Editing a nanobody against HypA

The target is HypA from Eubacteriales, a maturation factor that helps deliver nickel to hydrogenases. The site is a helix and the exposed edge of a neighbouring beta strand.

Target sequence: MHELAITQSILDIAEKVAREHGATRVKTVHIKLGEYSGVVPQCVQDYFDVISQGTIAQGAVLDIQRLPVVIHCEDCNQDSQIDRRHVRCPQCGSTHLKLIQGREFYIESLEVD

Starting nanobody: QWQLVESGGGLVQAGGSLRLSCTASGFILSTNTVGWYRQTAGNEREWVAFIYGSGSIEYADSVKGRFTISRDNAKNTVYLQMNSLKPEDTAVYYCAAFYLDRSRDSSTIYVYWGQGTPVTVSS

The predicted pose of the binder on its target:
Amino acid sequence: MHELAITQSILDIAEKVAREHGATRVKTVHIKLGEYSGVVPQCVQDYFDVISQGTIAQGAVLDIQRLPVVIHCEDCNQDSQIDRRHVRCPQCGSTHLKLIQGREFYIESLEVD
Amino acid sequence: QWQLVESGGGLVQAGGSLRLSCTASGFILSTNTVGWYRQTAGNEREWVAFIYGSGSIEYADSVKGRFTISRDNAKNTVYLQMNSLKPEDTAVYYCAAFYLDRSRDSSTIYVYWGQGTPVTVSS
Repeated sequence: MHELAITQSILDIAEKVAREHGATRVKTVHIKLGEYSGVVPQCVQDYFDVISQGTIAQGAVLDIQRLPVVIHCEDCNQDSQIDRRHVRCPQCGSTHLKLIQGREFYIESLEVD
Repeated sequence: QWQLVESGGGLVQAGGSLRLSCTASGFILSTNTVGWYRQTAGNEREWVAFIYGSGSIEYADSVKGRFTISRDNAKNTVYLQMNSLKPEDTAVYYCAAFYLDRSRDSSTIYVYWGQGTPVTVSS
């Protein structure tokens, strides 16, 4: 399942980075998540609560900030934020689009003890 | 303002070599932990190597003996020398730098990511 594999990556990165910096506990993981990624934030937190048991990240909150879908229209050369369910240029109705934001999934920062 | 730029990716035959570079602008890499990660489509980012502020180095088991991380402080650049490449090494490679901001009540580790450089290893 994609959410479990992604959640494992978050844990691995968070734990390794925190240990390198001498932290004894990870409290919060700040994450940027694109709306077009297909990842469900609550599923990620639920999996994290399970797989983090016994690690220095046990009980950490995943603070997930959603990033909007942004497209570049190849017909009118405008950049626009769109709803992921209505993939058209809102200016001209074109479907000739380049996705420029919305697939991100990465750790931005860790709050640690 | 603060950027990491990866370069050096490309297409190479199995058994070949590539050297990736990660250059920072707006901040100094030499006192921070810098790492390489890689990502295949539909999967998570996988840790590859760290070079620590102390100069100590750590590798993932899958790349030990084939990859070498190094740092050139004068150029504010970290390198990943990838030898004996395998099709399984095909991925987008990301540089990451870590900054610890200590405060009296809490500490925050900020993570700066590059945009990635694609590497394809053909069989």

Nothing here is measured: every structure and outcome comes from a computer prediction. Numbering runs sequentially along each chain rather than following an antibody scheme, and edits always refer to the binder.

Initially, the binder's CDR3 loop pairs with the target strand through backbone hydrogen bonds, while its other loops and framework meet the helix.

1. Q: Does p.Thr108Ile with p.Tyr110His strengthen or weaken the complex? A: Neither, in the prediction. Position 108 still only grazes the target strand, and histidine makes lighter contact with target Ser109 than tyrosine does. Both positions seem peripheral. The starting design stays.

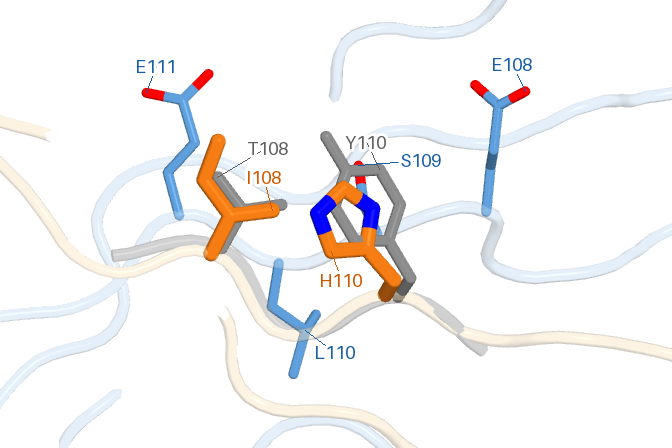
Edits p.Thr108Ile and p.Tyr110His beside target Glu108 to Glu111, with old side chains gray, new ones orange and target residues blue. Here and below, any dashes link polar atoms that lie close in one sampled model; a bond that most other predictions lack is treated as absent in the text.

2. Q: Would a variant with p.Phe50Tyr and p.Val111Tyr bind better or worse than the best design so far? A: Worse, as modelled. Both tyrosines reach target Val17, and binder Tyr111 also meets target Ile13, Ser109 and Leu110, but binder Thr33 loses target Glu20. A ring may crowd the space that valine fits.

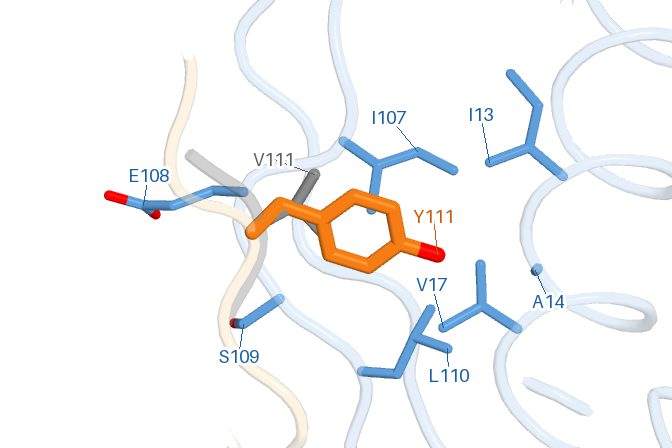
Edit p.Val111Tyr among target Ile13, Val17, Ile107 and Leu110.

3. Q: Would you expect p.Phe50Asp, p.Leu100Thr, p.Ser107Asp and p.Ile109Asn to loosen the binder's hold? A: Yes, the predicted hold loosens greatly. No reliable placement emerges. Polar groups replace the hydrophobic side chains covering target Lys16, Val17, His21 and Leu110, which probably removes much of the reward for burying that surface.

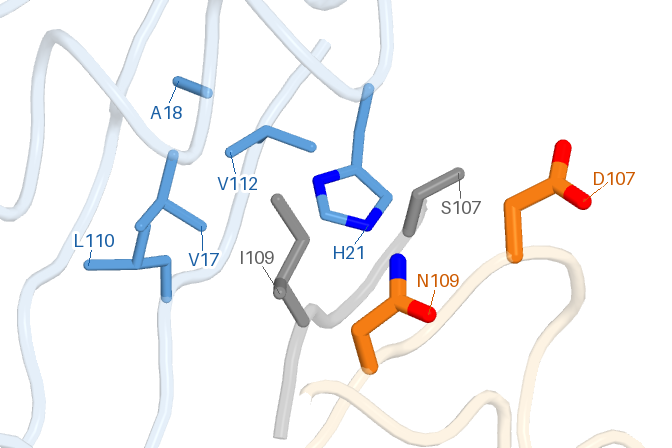
Edits p.Ile109Asn and p.Ser107Asp, overlaid on the earlier pose, near target Val17, His21 and Val112.

4. Q: Suppose someone swaps in p.Ser106Arg and p.Thr108Ile. Is that an upgrade for binding? A: Yes, a predicted upgrade, and both edits carry forward. Where serine only brushes the target, arginine forms a salt bridge with target Glu111. Binder Ile108 remains marginal, while binder Tyr52 takes over from Thr33 in hydrogen bonding to target Glu20. The charge pair may help, but its effect is not isolated.

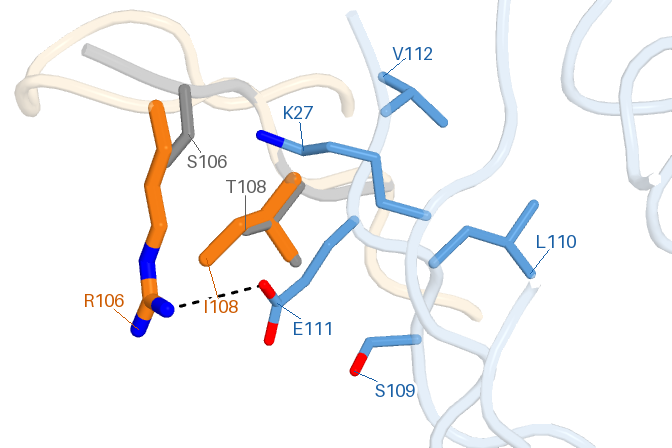
Edits p.Thr108Ile and p.Ser106Arg near target Lys27, Glu111 and Val112.

5. Q: Does p.Ile109Glu with p.Val111Leu strengthen or weaken the complex? A: It weakens the modelled complex severely. The binder docks differently, pairing its Glu109 with target Arg103 and its Leu111 with target Val87, Thr95 and Leu97. A charge is probably unwelcome in isoleucine's largely hydrophobic niche.

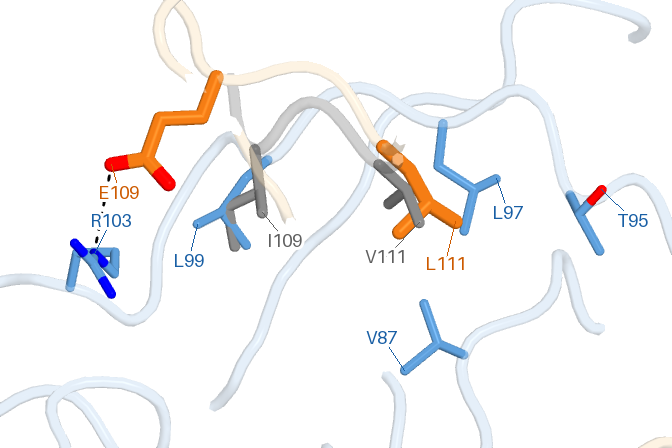
Edits p.Ile109Glu and p.Val111Leu near target Leu97, Leu99 and Arg103, with the old binder overlaid on the new pose.

6. Q: Would a variant with p.Arg106Lys and p.Val111Trp bind better or worse? A: Far worse, by prediction. Lysine preserves the bridge to target Glu111. Tryptophan reaches target Ile13 and Val17, but binder framework residues Tyr37, Glu44 and Trp47 lose helix contacts, suggesting that its bulk props the surfaces apart.

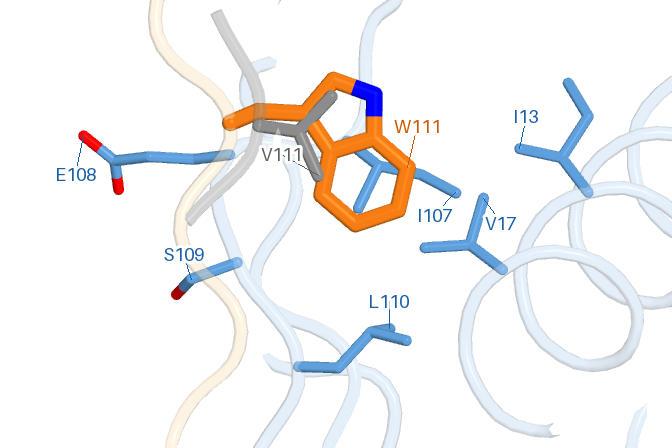
Edit p.Val111Trp among target Ile13, Val17, Ile107 and Leu110.

7. Q: Would you expect p.Tyr52Arg, p.Ser107Leu, p.Ile109Glu and p.Val111Tyr to loosen the hold? A: Yes, the computed hold is much looser. With no trustworthy placement, the new contacts are unknown. Two earlier suspects recur, though: charge at binder position 109 and a ring at 111.

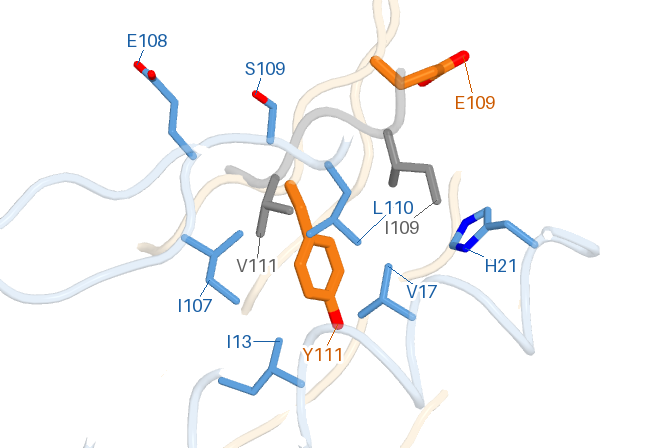
Edits p.Ile109Glu and p.Val111Tyr, overlaid on the earlier pose, near target Ile13, Val17 and Leu110.

8. Q: Suppose someone swaps in p.Phe50Tyr, p.Tyr52Lys, p.Phe98Tyr and p.Ser107Met. Is that an upgrade? A: No, the prediction is a wash, and none is kept. Lysine trades a hydrogen bond with target Glu20 for a salt bridge, binder Tyr50 also reaches that glutamate, and methionine extends to target Asp113. Binder Tyr98 keeps phenylalanine's contacts, while binder Val111 loses target Ile107. Gains and losses may cancel.

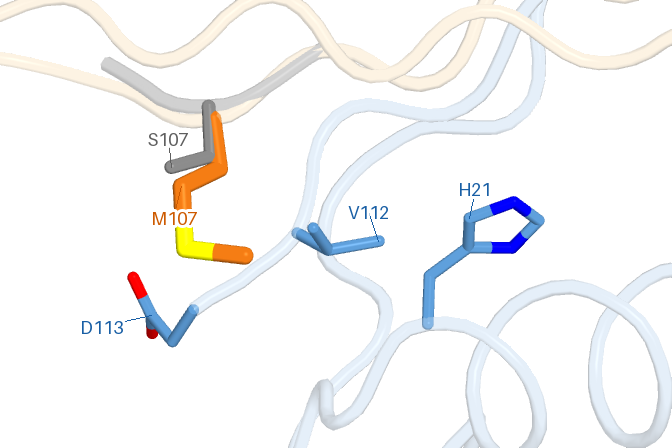
Edit p.Ser107Met beside target His21, Val112 and Asp113.

9. Q: Does p.Thr33Ile with p.Phe98Tyr strengthen or weaken the complex? A: It strengthens the predicted complex, and both edits carry forward. Threonine hardly reaches the helix, whereas isoleucine rests against target Val17, Glu20 and His21. Binder Tyr98 keeps target Val17 but loses His21, and the framework trades some helix contacts for target Arg103, Phe105 and Tyr106. Fuller hydrophobic cover from isoleucine is a plausible reason, though either edit could contribute.

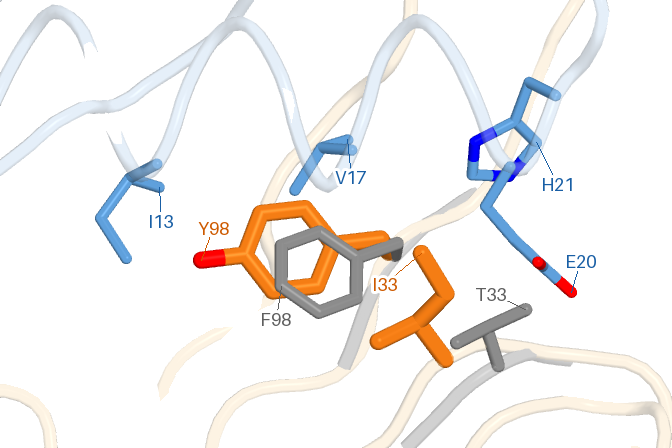
Edits p.Phe98Tyr and p.Thr33Ile near target Val17, Glu20 and His21.

10. Q: Would a variant with p.Ile33Tyr and p.Tyr98Leu bind better or worse than the best design so far? A: Much worse, as computed. Tyrosine retains only target Glu20, leucine scarcely reaches target Val17, and the binder shifts, its Trp47 and Phe50 losing target Ile13. Redistributing the bulk apparently spoils the fit against the helix.

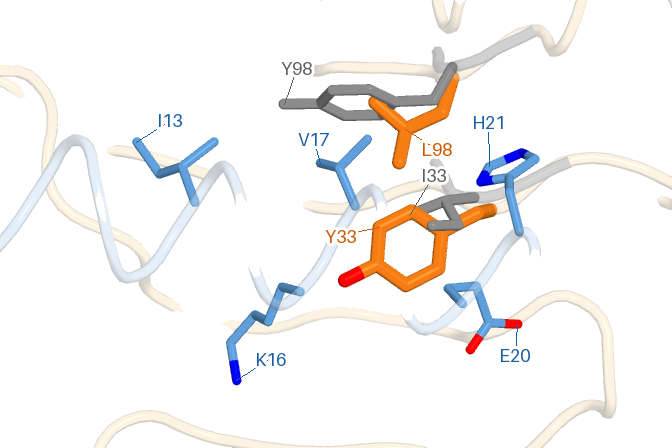
Edits p.Ile33Tyr and p.Tyr98Leu near target Ile13, Val17 and Glu20.

11. Q: Would you expect p.Glu58His, p.Leu100Asn, p.Ser107Tyr and p.Ile108Gln to loosen the hold? A: Yes, drastically in the model, which finds no dependable arrangement. The edits remove the acid paired with target Lys16 and the leucine against target His21, and add bulk beside target Val112. Their shares of the loss cannot be separated.

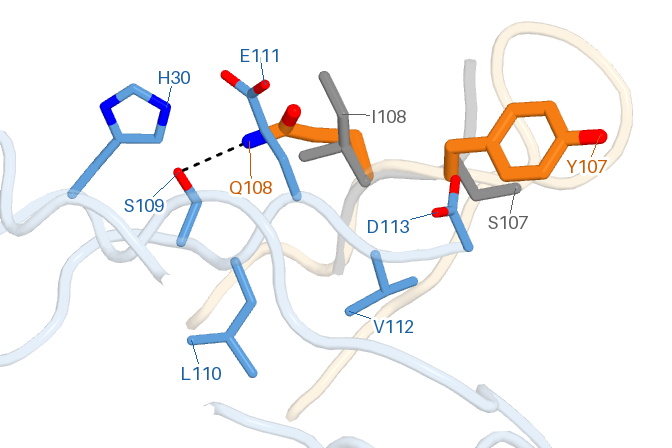
Edits p.Ser107Tyr and p.Ile108Gln beside target Ser109 to Asp113.

12. Q: Suppose someone swaps in p.Asn32Leu, p.Ser54Asp, p.Ser56Arg and p.Ile57Thr. Is that an upgrade? A: Yes, a computed upgrade, and all four carry forward. Arginine bridges to target Glu20 from a position that previously has no lasting contact. This may outweigh repulsion between the new aspartate and the same glutamate. Binder positions 32 and 57 make no steady contact, so any contribution from them is unexplained.

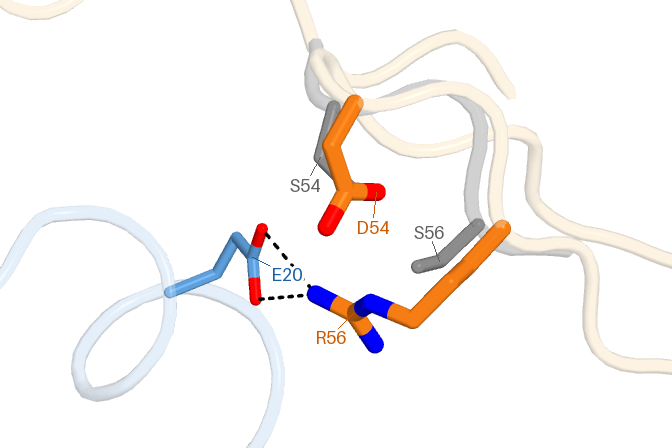
Edits p.Ser54Asp and p.Ser56Arg beside target Glu20.

13. Q: Does p.Tyr52Lys with p.Ile109Asn strengthen or weaken the complex? A: It sharply weakens the predicted complex, leaving the placement uncertain. Binder Lys52 is tolerated in step 8, so suspicion falls on asparagine, a polar substitute for the isoleucine nestled among target Val17, His21, Leu110 and Val112.

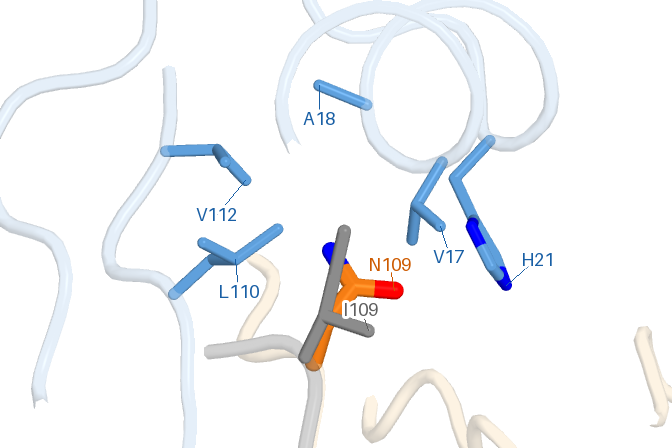
Edit p.Ile109Asn, overlaid on the earlier pose, among target Val17, His21, Leu110 and Val112.

14. Q: Would a variant with p.Tyr52Arg, p.Tyr98Met, p.Ile109Arg and p.Val111Ser bind better or worse? A: Far worse, the model suggests, with no convincing docking. Arginine at 109 brings charge to the hydrophobic patch, and serine gives up valine's nonpolar surface against target Ile107. Both plausibly undermine the core.

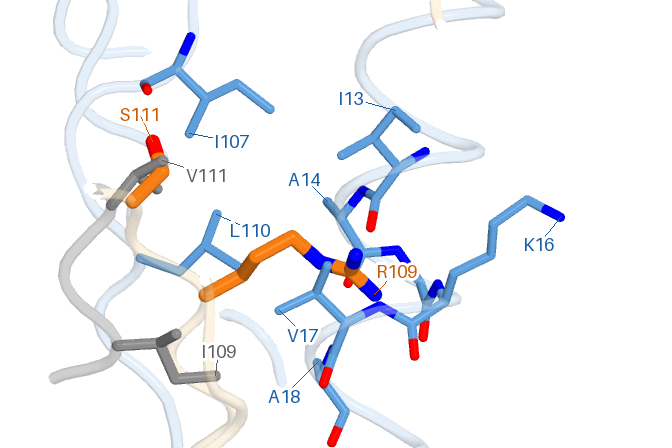
Edits p.Ile109Arg and p.Val111Ser, overlaid on the earlier pose, near target Val17, Ile107 and Leu110.

15. Q: Would you expect p.Arg106Ser and p.Tyr110Lys to loosen the hold? A: No, the predicted hold is about the same, and neither is kept. Lysine, like tyrosine, only skims target Glu108 and Ser109. Serine forfeits the bridge to target Glu111, so that pairing from step 4 appears dispensable here.

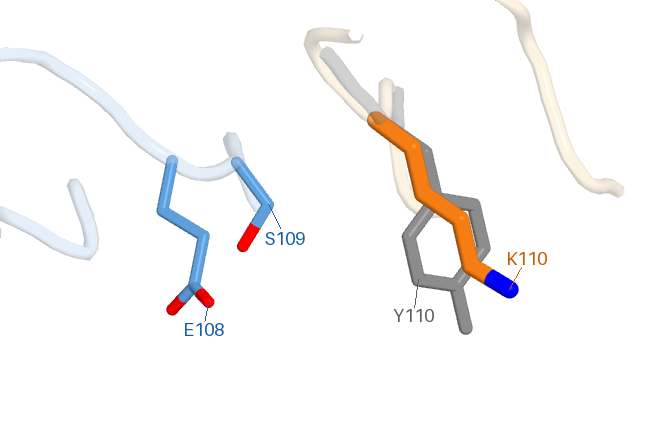
Edit p.Tyr110Lys beside target Glu108 and Ser109.

16. Q: Suppose someone swaps in p.Arg106Tyr and p.Ser107Phe. Is that an upgrade? A: No, a large predicted downgrade. The binder shifts, the bridge to target Glu111 goes, and position 107 exchanges its backbone hydrogen bond with target Val112 for contact with target Ile13 and Val17. Given step 15, disrupted strand pairing is a likelier cause than the lost bridge.

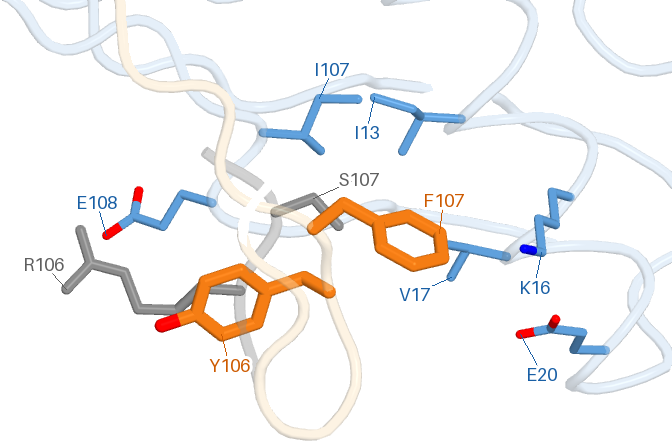
Edits p.Ser107Phe and p.Arg106Tyr near target Ile13, Val17 and Ile107, with the old binder overlaid on the new pose.

17. Q: Do p.Arg56Tyr, p.Tyr98Thr, p.Ser107Thr and p.Ile109Ser strengthen or weaken the complex? A: They greatly weaken it in the prediction, and no clear binding mode remains. The charge partner of target Glu20 is removed, and small polar side chains at binder positions 98 and 109 probably leave target Val17 poorly covered.

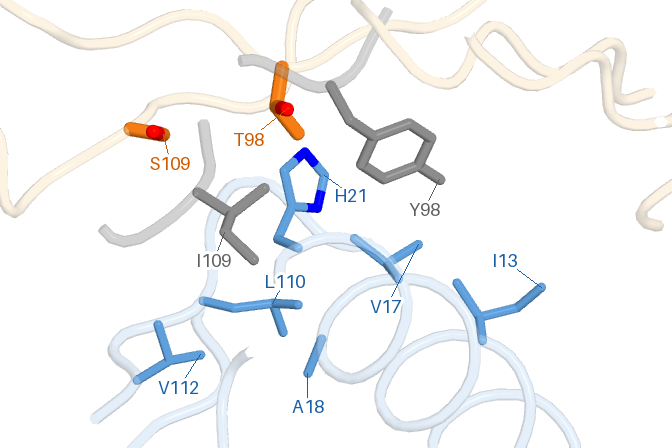
Edits p.Ile109Ser and p.Tyr98Thr, overlaid on the earlier pose, near target Val17, His21 and Leu110.

18. Q: Would a variant with p.Arg106Lys and p.Ile109Leu bind better or worse? A: Neither; predicted binding is similar, and the best design so far stands. Lysine maintains the bridge to target Glu111. Leucine loses target Val112 but keeps Val17, His21 and Leu110, along with the backbone bond, suggesting that hydrophobic character matters more here than exact shape.

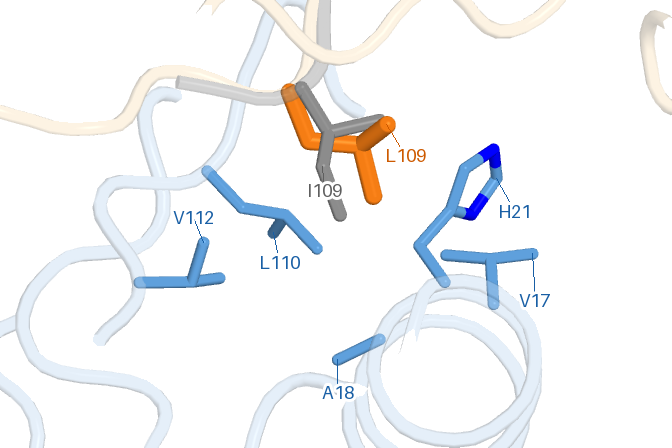
Edit p.Ile109Leu among target Val17, His21, Leu110 and Val112.

The best design overall comes from step 12 and is predicted to bind far better than the start. It carries p.Asn32Leu, p.Thr33Ile, p.Ser54Asp, p.Ser56Arg, p.Ile57Thr, p.Phe98Tyr, p.Ser106Arg and p.Thr108Ile.

Final sequence: QWQLVESGGGLVQAGGSLRLSCTASGFILSTLIVGWYRQTAGNEREWVAFIYGDGRTEYADSVKGRFTISRDNAKNTVYLQMNSLKPEDTAVYYCAAYYLDRSRDRSIIYVYWGQGTPVTVSS

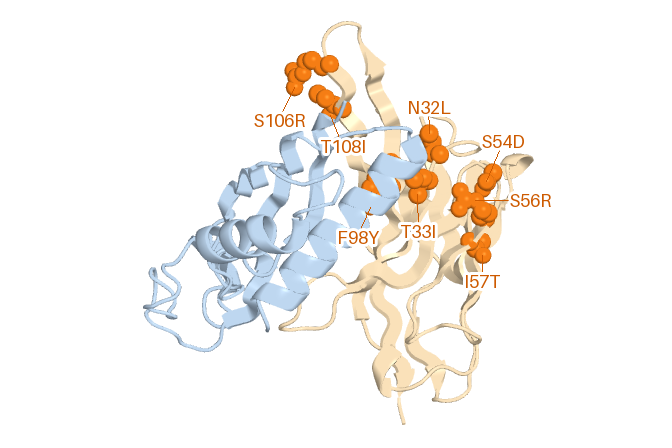
The final complex, with the target pale blue, the binder pale orange and side chains that differ from the start as orange spheres.

Against HypA, the predictions favor a CDR3 whose backbone at positions 107, 109 and 111 pairs with target Val112, Leu110 and Glu108. They favor isoleucine or leucine at binder position 109 and compact valine at 111. Over target Val17 and His21, the preferred binder combines Ile33, an aromatic at 98 and Leu100. Around this core, binder Arg56 and Glu58 complement target Glu20 and Lys16, while a positive charge at binder position 106 looks optional.

Although the edits always come in groups, the predictions consistently argue against polar or charged side chains at binder position 109, aromatic rings at 107 or 111, and loss of the ring at 98.